# Fitting a nanobody to the copper chaperone PCu(A)C

Let us begin with the surface our nanobody covers. It belongs to the copper chaperone PCu(A)C from Gemmatimonadota, and consists of beta strands and neighbouring loops, rich in methionine and dotted with aromatic and charged residues.

The target sequence: MAFLLAVAALPLGAQAPAVTAVTAVTARDAFTFETPAGRKVTAVFAILENRGPAPRAVVGGATAVADTLELHEMKRGGGMMQMSPVPSIDIPAGGAVALRPGGLHLMLFGVRQPLVAGDTITVTLTLDDGTRLPIAAEVRKRQGMMR

The starting nanobody: EVQLVESGGGLVQPGGSLRLSCAASGRISDFNAVAWYRQAPGKGRELVAGITFDDFTGYADSVKGRFTISRDNAKNTLYLQMNSLRPEDTAVYYCAAINGDNYRFDVSKPSSLDYWGQGTLVTVSS

Backbone model:
């Protein structure tokens, strides 16, 4: 931790509690699908929870396993299956947002090495306050659609 | 070169069922989306159903509840199960796909589809 005692001795314009804001947003149930053919597109899903009093938003991210991470949304309705980027994903104060197939998700482009089921990858999200949120995502086998 | 080959079309009575198949020469799991389109005589191609790389499905209003899209990644095949067929379902049915490096797309727009099959004819007679 900061060795400096100045934290307790800042009467003039006390610093915002930036460190405590970092722990307010967490992720759970994070996963992605395997990519056996090398450079592939895949999506990362998770539940993002915000226990803090301020709303937050994901504004970007990166991962060592892919060239690019984008925030995306799948839409229905008149467009019937339109995938497009979004500038941010809101996480309500005291609430959560689900990143799920058919909705909001994190797209990985240019996957550099095959993602193998059973492995874990790290995706680091950037929040609107500059905070970095590392997420451990399980690589799962893709379930075929059985109808 | 990617090739898509449809099969399973034919003549069927109203109320009947058919299952269309689309075999891909490449790995079907490598496409960002695959879809069935149809073209009735004298009309343009219209989207029937689509399925994305993350298994999200969508259907045209005219076929909801009657048609089911699915894929089998191990068999490299896309399917369209068509039930409760009507004369207005008569058309050439096309399999189409969006390339794996095309990540901004709208499956309902034919210009978003990178690959097309030759089609299979479905005739619902009445």
């Amino acid at each position: 931790m900061a060795f400096l005692l100045a934290v307790a001795a800042l009467p003039l314009g006390a610093q915002a509690p930036a460190v405590t804001a970092v722990t307010a947003v967490t992720a759970r149930d994070a996963f992605t699908f395997e990519t056996p053919a090398g450079r592939k597109v895949t999506a990362v899903f998770a539940i993002l929870e915000n226990r803090g009093p301020a709303p937050r938003a994901v504004v970007g991210g990166a991962t060592a396993v892919a060239d690019t991470l984008e925030l995306h949304e799948m839409k229905r309705g008149g467009g019937m299956m339109q995938m497009s980027p979004v500038p941010s994903i809101d996480i309500p104060a005291g609430g959560a947002v689900a990143l799920r197939p058919g909705g909001l998700h994190l797209m990985l482009f240019g996957v550099r090495q095959p993602l193998v089921a059973g492995d874990t990858i790290t995706v680091t999200l950037t929040l609107d306050d500059g905070t970095r949120l590392p997420i451990a995502a399980e690589v799962r086998k893709r379930q075929g659609m059985m109808r | 070169e990617v090739q898509l080959v449809e099969s399973g079309g034919g003549l069927v009575q109203p109320g009947g069922s058919l299952r269309l198949s689309c075999a891909a020469s490449g790995r079907i799991s490598d496409f960002n989306a695959v879809a069935w389109y149809r073209q009735a005589p004298g009309k343009g191609r219209e989207l029937v159903a689509g399925i994305t790389f993350d298994d999200f499905t969508g259907y045209a209003d005219s076929v909801k509840g009657r048609f089911t899209i699915s894929r089998d990644n191990a068999k490299n095949t896309l399917y369209l199960q068509m039930n409760s067929l009507r004369p207005e379902d008569t058309a050439v049915y096309y399999c189409a796909a969006i390339n794996g490096d095309n990540y901004r797309f709208d499956v309902s727009k034919p210009s978003s589809l990178d690959y097309w099959g030759q089609g299979t004819l479905v005739t619902v007679s009445s």

Every structure and every effect on binding here comes from a computational prediction, not from measurement. Residues are numbered sequentially along each chain, without an antibody numbering scheme. Each round makes one or more replacements in the best nanobody so far, which we call the reference.

## CDR2 and the methionine patch

We first change the nanobody's Thr52 to Ile. This CDR2 threonine rests against the target's Met74 and Met81. The variant is predicted to bind far more weakly, and we set it aside. It yields no reliable binding arrangement, so there are no contacts to explain the loss.

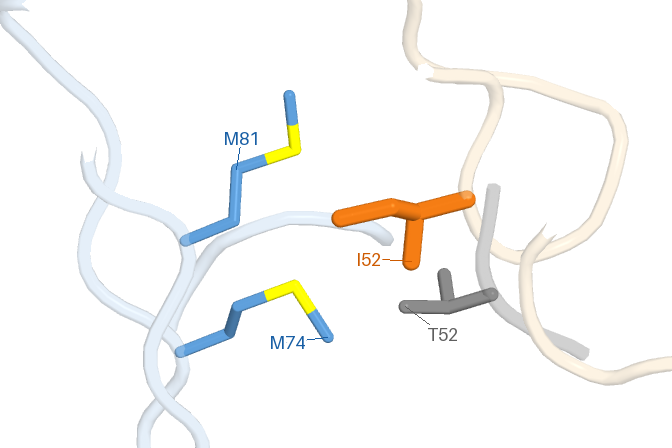
Thr52 to Ile beside target Met74 and Met81, with the old side chain in gray, the new one in orange and target residues in blue. These views use one predicted model apiece and draw its polar contacts as dashes; the text follows the consensus of the predictions, so the two can differ.

The next round combines Thr52 to Ser, Gly58 to Asn and Phe105 to Tyr. Thr52 meets the same methionines, Gly58 grazes target Met80 and Met81, and Phe105 in CDR3 lies against target Met83, their backbones hydrogen bonded. The modelled interface deteriorates sharply. Again the nanobody cannot be placed with confidence, and we cannot single out one replacement.

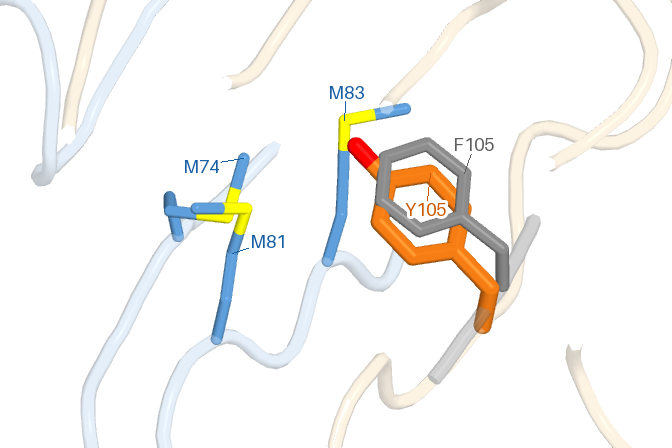
Phe105 to Tyr, with target Met74, Met81 and Met83.

Now take Asp54 to Asn, where the aspartate lightly touches target Phe45, Met74, Pro101, Gly102 and Arg142. The replacement is predicted to be tolerated, without a gain, so the reference stands. Asparagine also makes only glancing contacts, which suggests that the negative charge contributes little here.

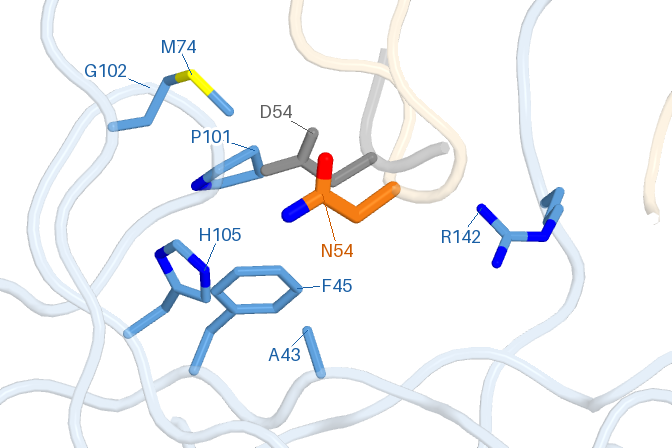
Asp54 to Asn among target residues including Phe45, Pro101 and Arg142.

We then try Gly58 to Tyr, Tyr103 to Phe and Phe105 to Trp. The glycine sits by target Met80 and Met81, Tyr103 leans on target Phe109, and Phe105 on target Met83. Together they are expected to reduce affinity. No dependable placement emerges. The added bulk may be hard to accommodate, but we cannot tell which change matters.

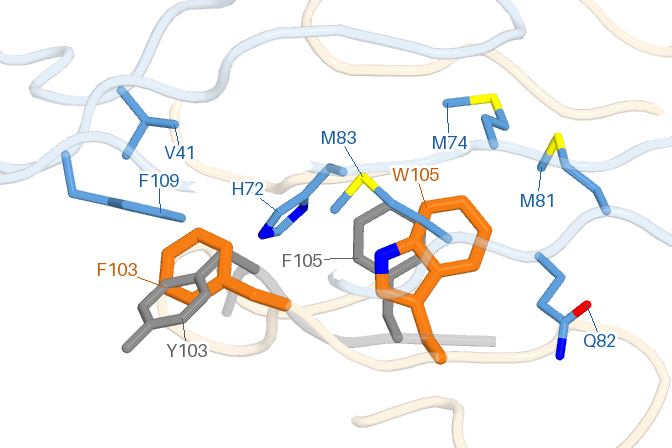
Tyr103 to Phe and Phe105 to Trp, near target His72, Met74, Met83 and Phe109.

Within CDR2, consider Ile51 to Val, Asp54 to Lys and Tyr59 to Trp. All three original residues touch the target only lightly: Ile51 at Met81 and Met145, Asp54 around Pro101, and Tyr59 at Met80. This set is predicted to destabilize the complex. Lys54 meets target Ala43 and hydrogen bonds to target His105, while the nanobody's Phe53 trades target Ala43 for Val41. Those contacts do not clearly account for the decline.

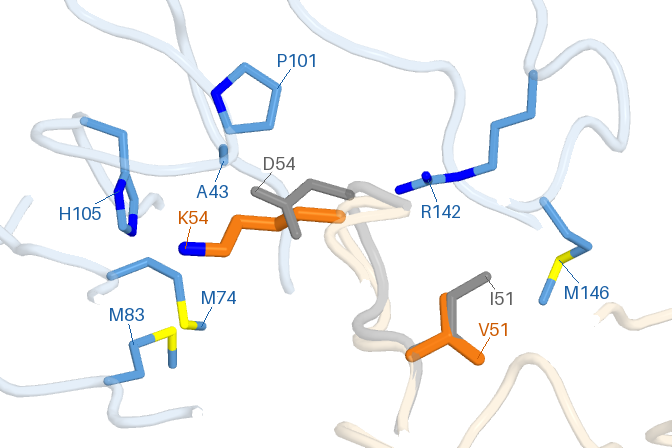
Asp54 to Lys and Ile51 to Val, with target residues including Ala43, His105 and Arg142.

Next comes Ile51 to Tyr alone, at the position that skims target Met81 and Met145. Predicted binding is essentially unchanged, and we keep isoleucine. The tyrosine only brushes target Met81 and Gln143, so its ring apparently finds little to hold.

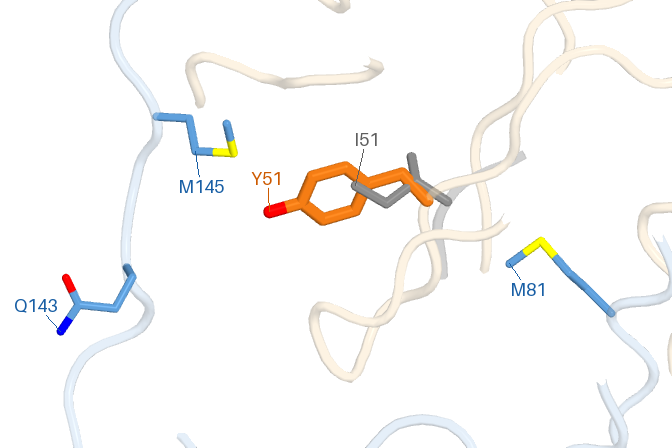
Ile51 to Tyr, with target Met81, Gln143 and Met145.

## CDR3 against the strands

Turn to Tyr103 to Arg, replacing the ring that rests on target Phe109. This design is predicted to bind more tightly and becomes the reference. Arginine keeps the Phe109 contact, reaches target His72 and forms a salt bridge with target Glu70. The nanobody's Arg104 also gains contact with target Ser84. Arginine probably suits this spot because its long side chain can lie against an aromatic ring while carrying a positive charge to the nearby acid.

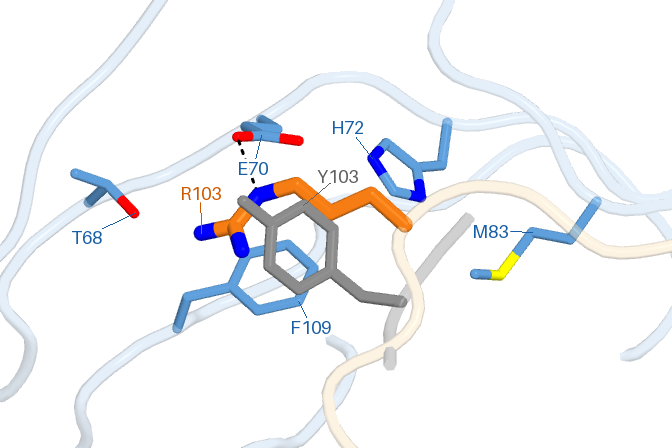
Tyr103 to Arg, with target Glu70, His72 and Phe109.

Two residues along, we change Phe105 to Ile. In the new reference, the phenylalanine touches target Met74 as well as Met83. The replacement is predicted to be severely damaging. Isoleucine preserves the contact and backbone hydrogen bond with Met83 but no longer packs against Met74, and several CDR2 contacts rearrange. Methionine sits well against aromatic faces, and a shorter, branched side chain probably cannot span both methionines.

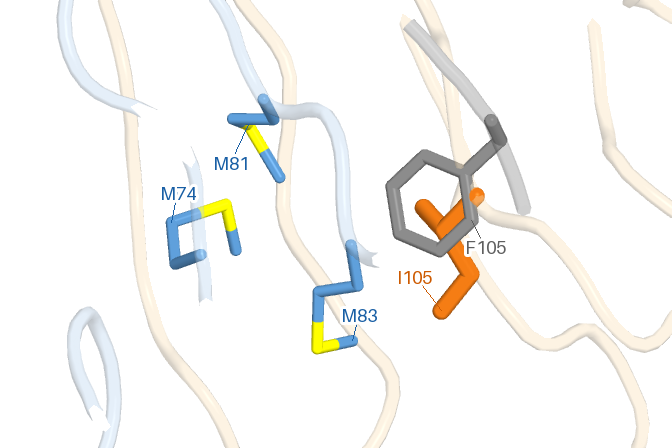
Phe105 to Ile, with target Met74, Met81 and Met83.

## CDR1, CDR2 and the surface facing them

In CDR1 we try Asp30 to Tyr, at a residue that makes a backbone hydrogen bond to target Arg39. The modelled interface is about as good as before, so the reference stays. Tyrosine retains that bond and settles against target Gly38 and Arg39. Perhaps packing on this loop buries too little surface to help.

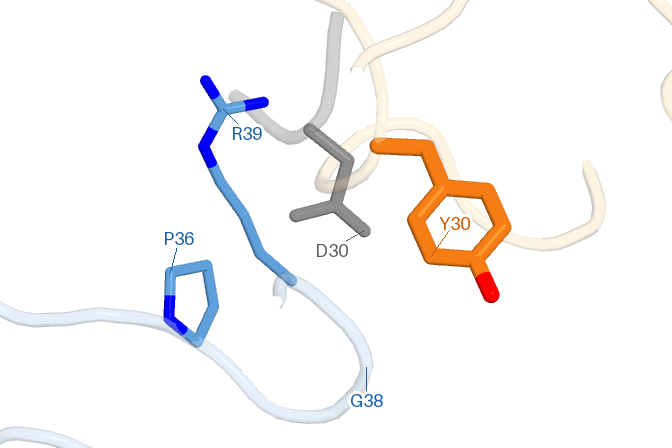
Asp30 to Tyr beside target Pro36, Gly38 and Arg39.

Back in CDR2, we change Asp54 to Phe. The aspartate currently lies against target Pro101 and hydrogen bonds to the backbone of target Gly102. The replacement is expected to enhance affinity, and we carry it forward with Arg103. The ring nestles among target Phe33, Ala43, Phe45 and Pro101, while the nanobody's Asn32 and Phe53 pick up target Arg39. The likely gain is the covering of a nonpolar patch, a job for which aspartate, asparagine and lysine are less suited.

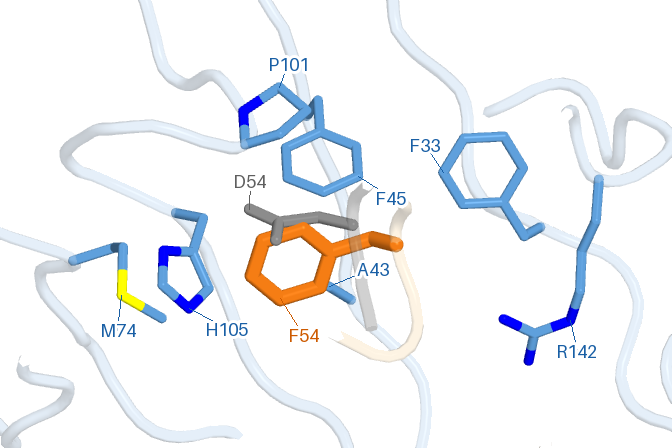
Asp54 to Phe, with target Phe33, Ala43, Phe45 and Pro101.

Now consider Ser29 to Tyr, at another CDR1 position with a backbone hydrogen bond to target Arg39. Expected affinity hardly moves, and serine stays. The tyrosine keeps the bond and adds contact with target Pro36, but the nanobody's Phe31 loses its own bond to Arg39. The two effects may cancel.

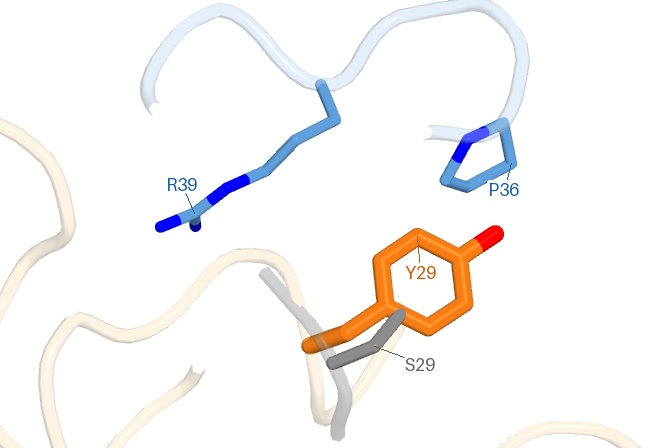
Ser29 to Tyr beside target Pro36 and Arg39.

Tyr59 to Leu alters a residue that just reaches target Met80. This is predicted to be tolerated, but brings no advantage and is not kept. Leucine only skims target Gly79 and Met80, and the nanobody's Asp106 and Ser108 let go of Gly79. Those contacts seem to carry little weight.

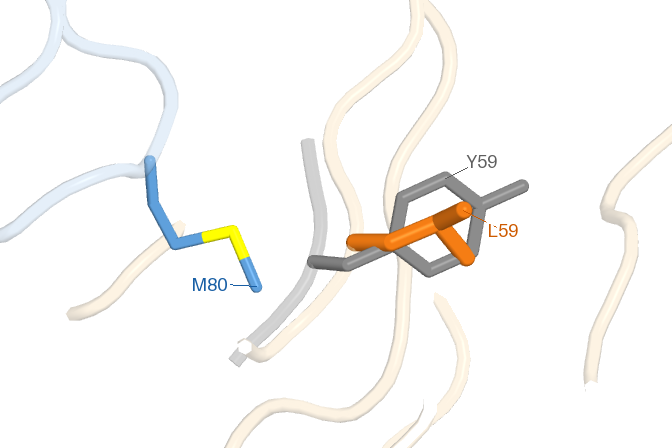
Tyr59 to Leu beside target Met80.

## Across the three binding loops

This round combines Asn32 to Asp, Gly58 to Asp and Gly100 to Ser. Asn32 hydrogen bonds to target Arg39. The glycines make faint contacts, Gly58 with target Arg76, Met80 and Met81, and Gly100 with target Arg39 and Val41. The modelled interface improves, and all three enter the reference.

Target Arg39 now has a salt bridge from Asp32 and a hydrogen bond from Ser100, while losing backbone bonds with the nanobody's Ser29 and Phe31. Asp58 rests on target Met81, and the unchanged Asp55 gains a salt bridge to target Arg142. Better pairing with the target's arginines is a plausible cause, though no single replacement can take the credit.

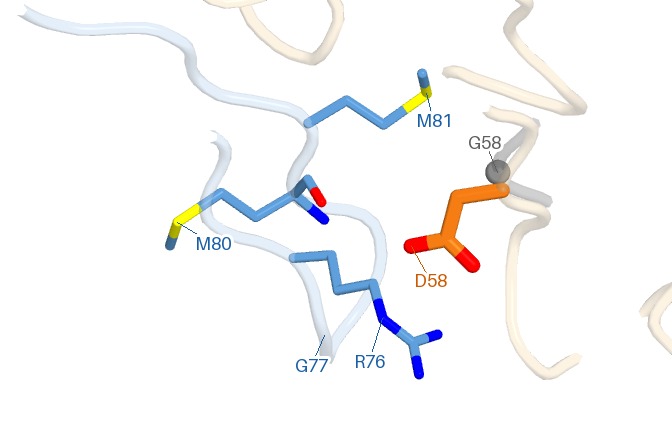
Gly58 to Asp, with target Arg76, Gly77, Met80 and Met81.

We revisit Thr52 to Ile, this time with Asp55 to Gly and Asn99 to Ser. Thr52 now only grazes target Met74 and Met81, Asp55 pairs with target Arg142, and Asn99 has no lasting contact. Predicted binding stays about level, so the reference holds. Ile52 presses against both methionines, the salt bridge disappears, and Ser99 finds no steady partner. Gains and losses may balance. Isoleucine alone is predicted to be very damaging in the starting design, so its effect appears to depend on the surrounding sequence.

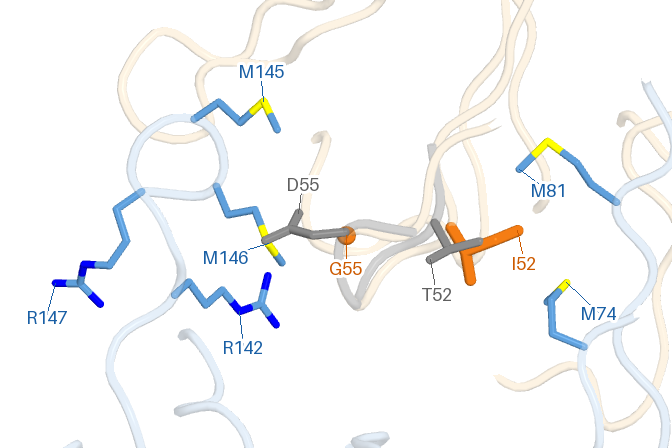
Thr52 to Ile and Asp55 to Gly, with target Met74, Met81 and Arg142.

Another combination is Ser29 to Pro, Asp101 to Asn and Phe105 to Leu. Ser29 brushes target Pro36 and Arg39, Asp101 lies on target Val41, and Phe105 spans target Met74 and Met83. The variant is predicted to bind more weakly. Pro29 makes no stable contact, Asn101 still meets Val41, and Leu105 holds Met83 but loses Met74. That echoes isoleucine at the same position, although the other replacements may contribute.

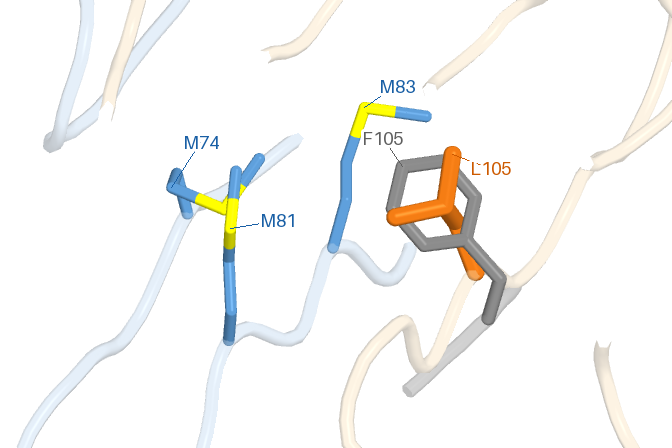
Phe105 to Leu, with target Met74, Met81 and Met83.

Now take Arg103 to Leu, where the arginine touches target Phe109 and pairs with target Glu70. The replacement is predicted to destabilize the complex greatly. The nanobody shifts on the target, and leucine ends up against target Val41 and Met107. Lacking both arginine's charge and tyrosine's ring, it probably cannot hold CDR3 in the same place.

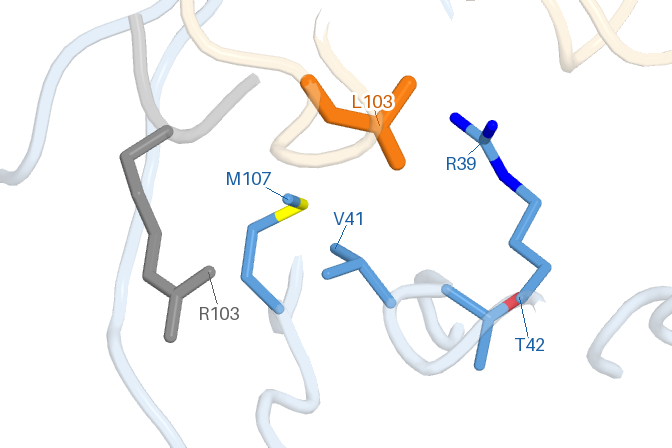
Arg103 to Leu, with the old binder laid onto the new pose and target Arg39, Val41, Thr42 and Met107 drawn.

## The interface as a whole

The best design carries Asn32 to Asp, Asp54 to Phe, Gly58 to Asp, Gly100 to Ser and Tyr103 to Arg. It is predicted to bind far more tightly than the starting nanobody, and its interface is modelled with confidence.

Its sequence: EVQLVESGGGLVQPGGSLRLSCAASGRISDFDAVAWYRQAPGKGRELVAGITFFDFTDYADSVKGRFTISRDNAKNTLYLQMNSLRPEDTAVYYCAAINSDNRRFDVSKPSSLDYWGQGTLVTVSS

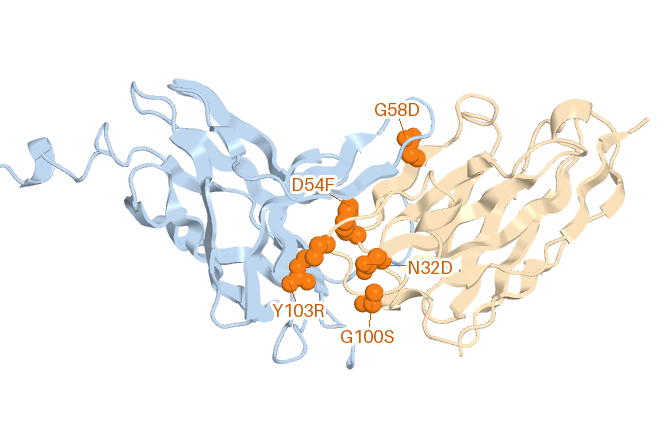
The whole final complex, with the target in pale blue, the nanobody in pale orange and side chains that differ from the start as orange spheres.

So what does this target want? The predictions favor aromatic rings over its nonpolar surface: the nanobody's Phe105 across target Met74 and Met83, and Phe54 against target Ala43, Phe45 and Pro101. The nanobody's Phe53 and Phe56 extend that packing, and its Val107 pairs backbones with target Met81, though these three are untested.

Around the rings, the predictions favor complementary charges, most clearly a long, positive side chain at binder position 103 that reaches target Glu70. The binder's Asp32, Asp58 and Ser100 are favored as a group, offering an acid and a hydroxyl to target Arg39 and packing to target Met81.

They argue against trading Phe105 or Arg103 for a branched aliphatic residue, and call for care at binder position 52. Tyrosines at binder positions 29, 30 and 51 bring no predicted benefit, so a new ring seems best placed where the target offers a nonpolar patch to receive it.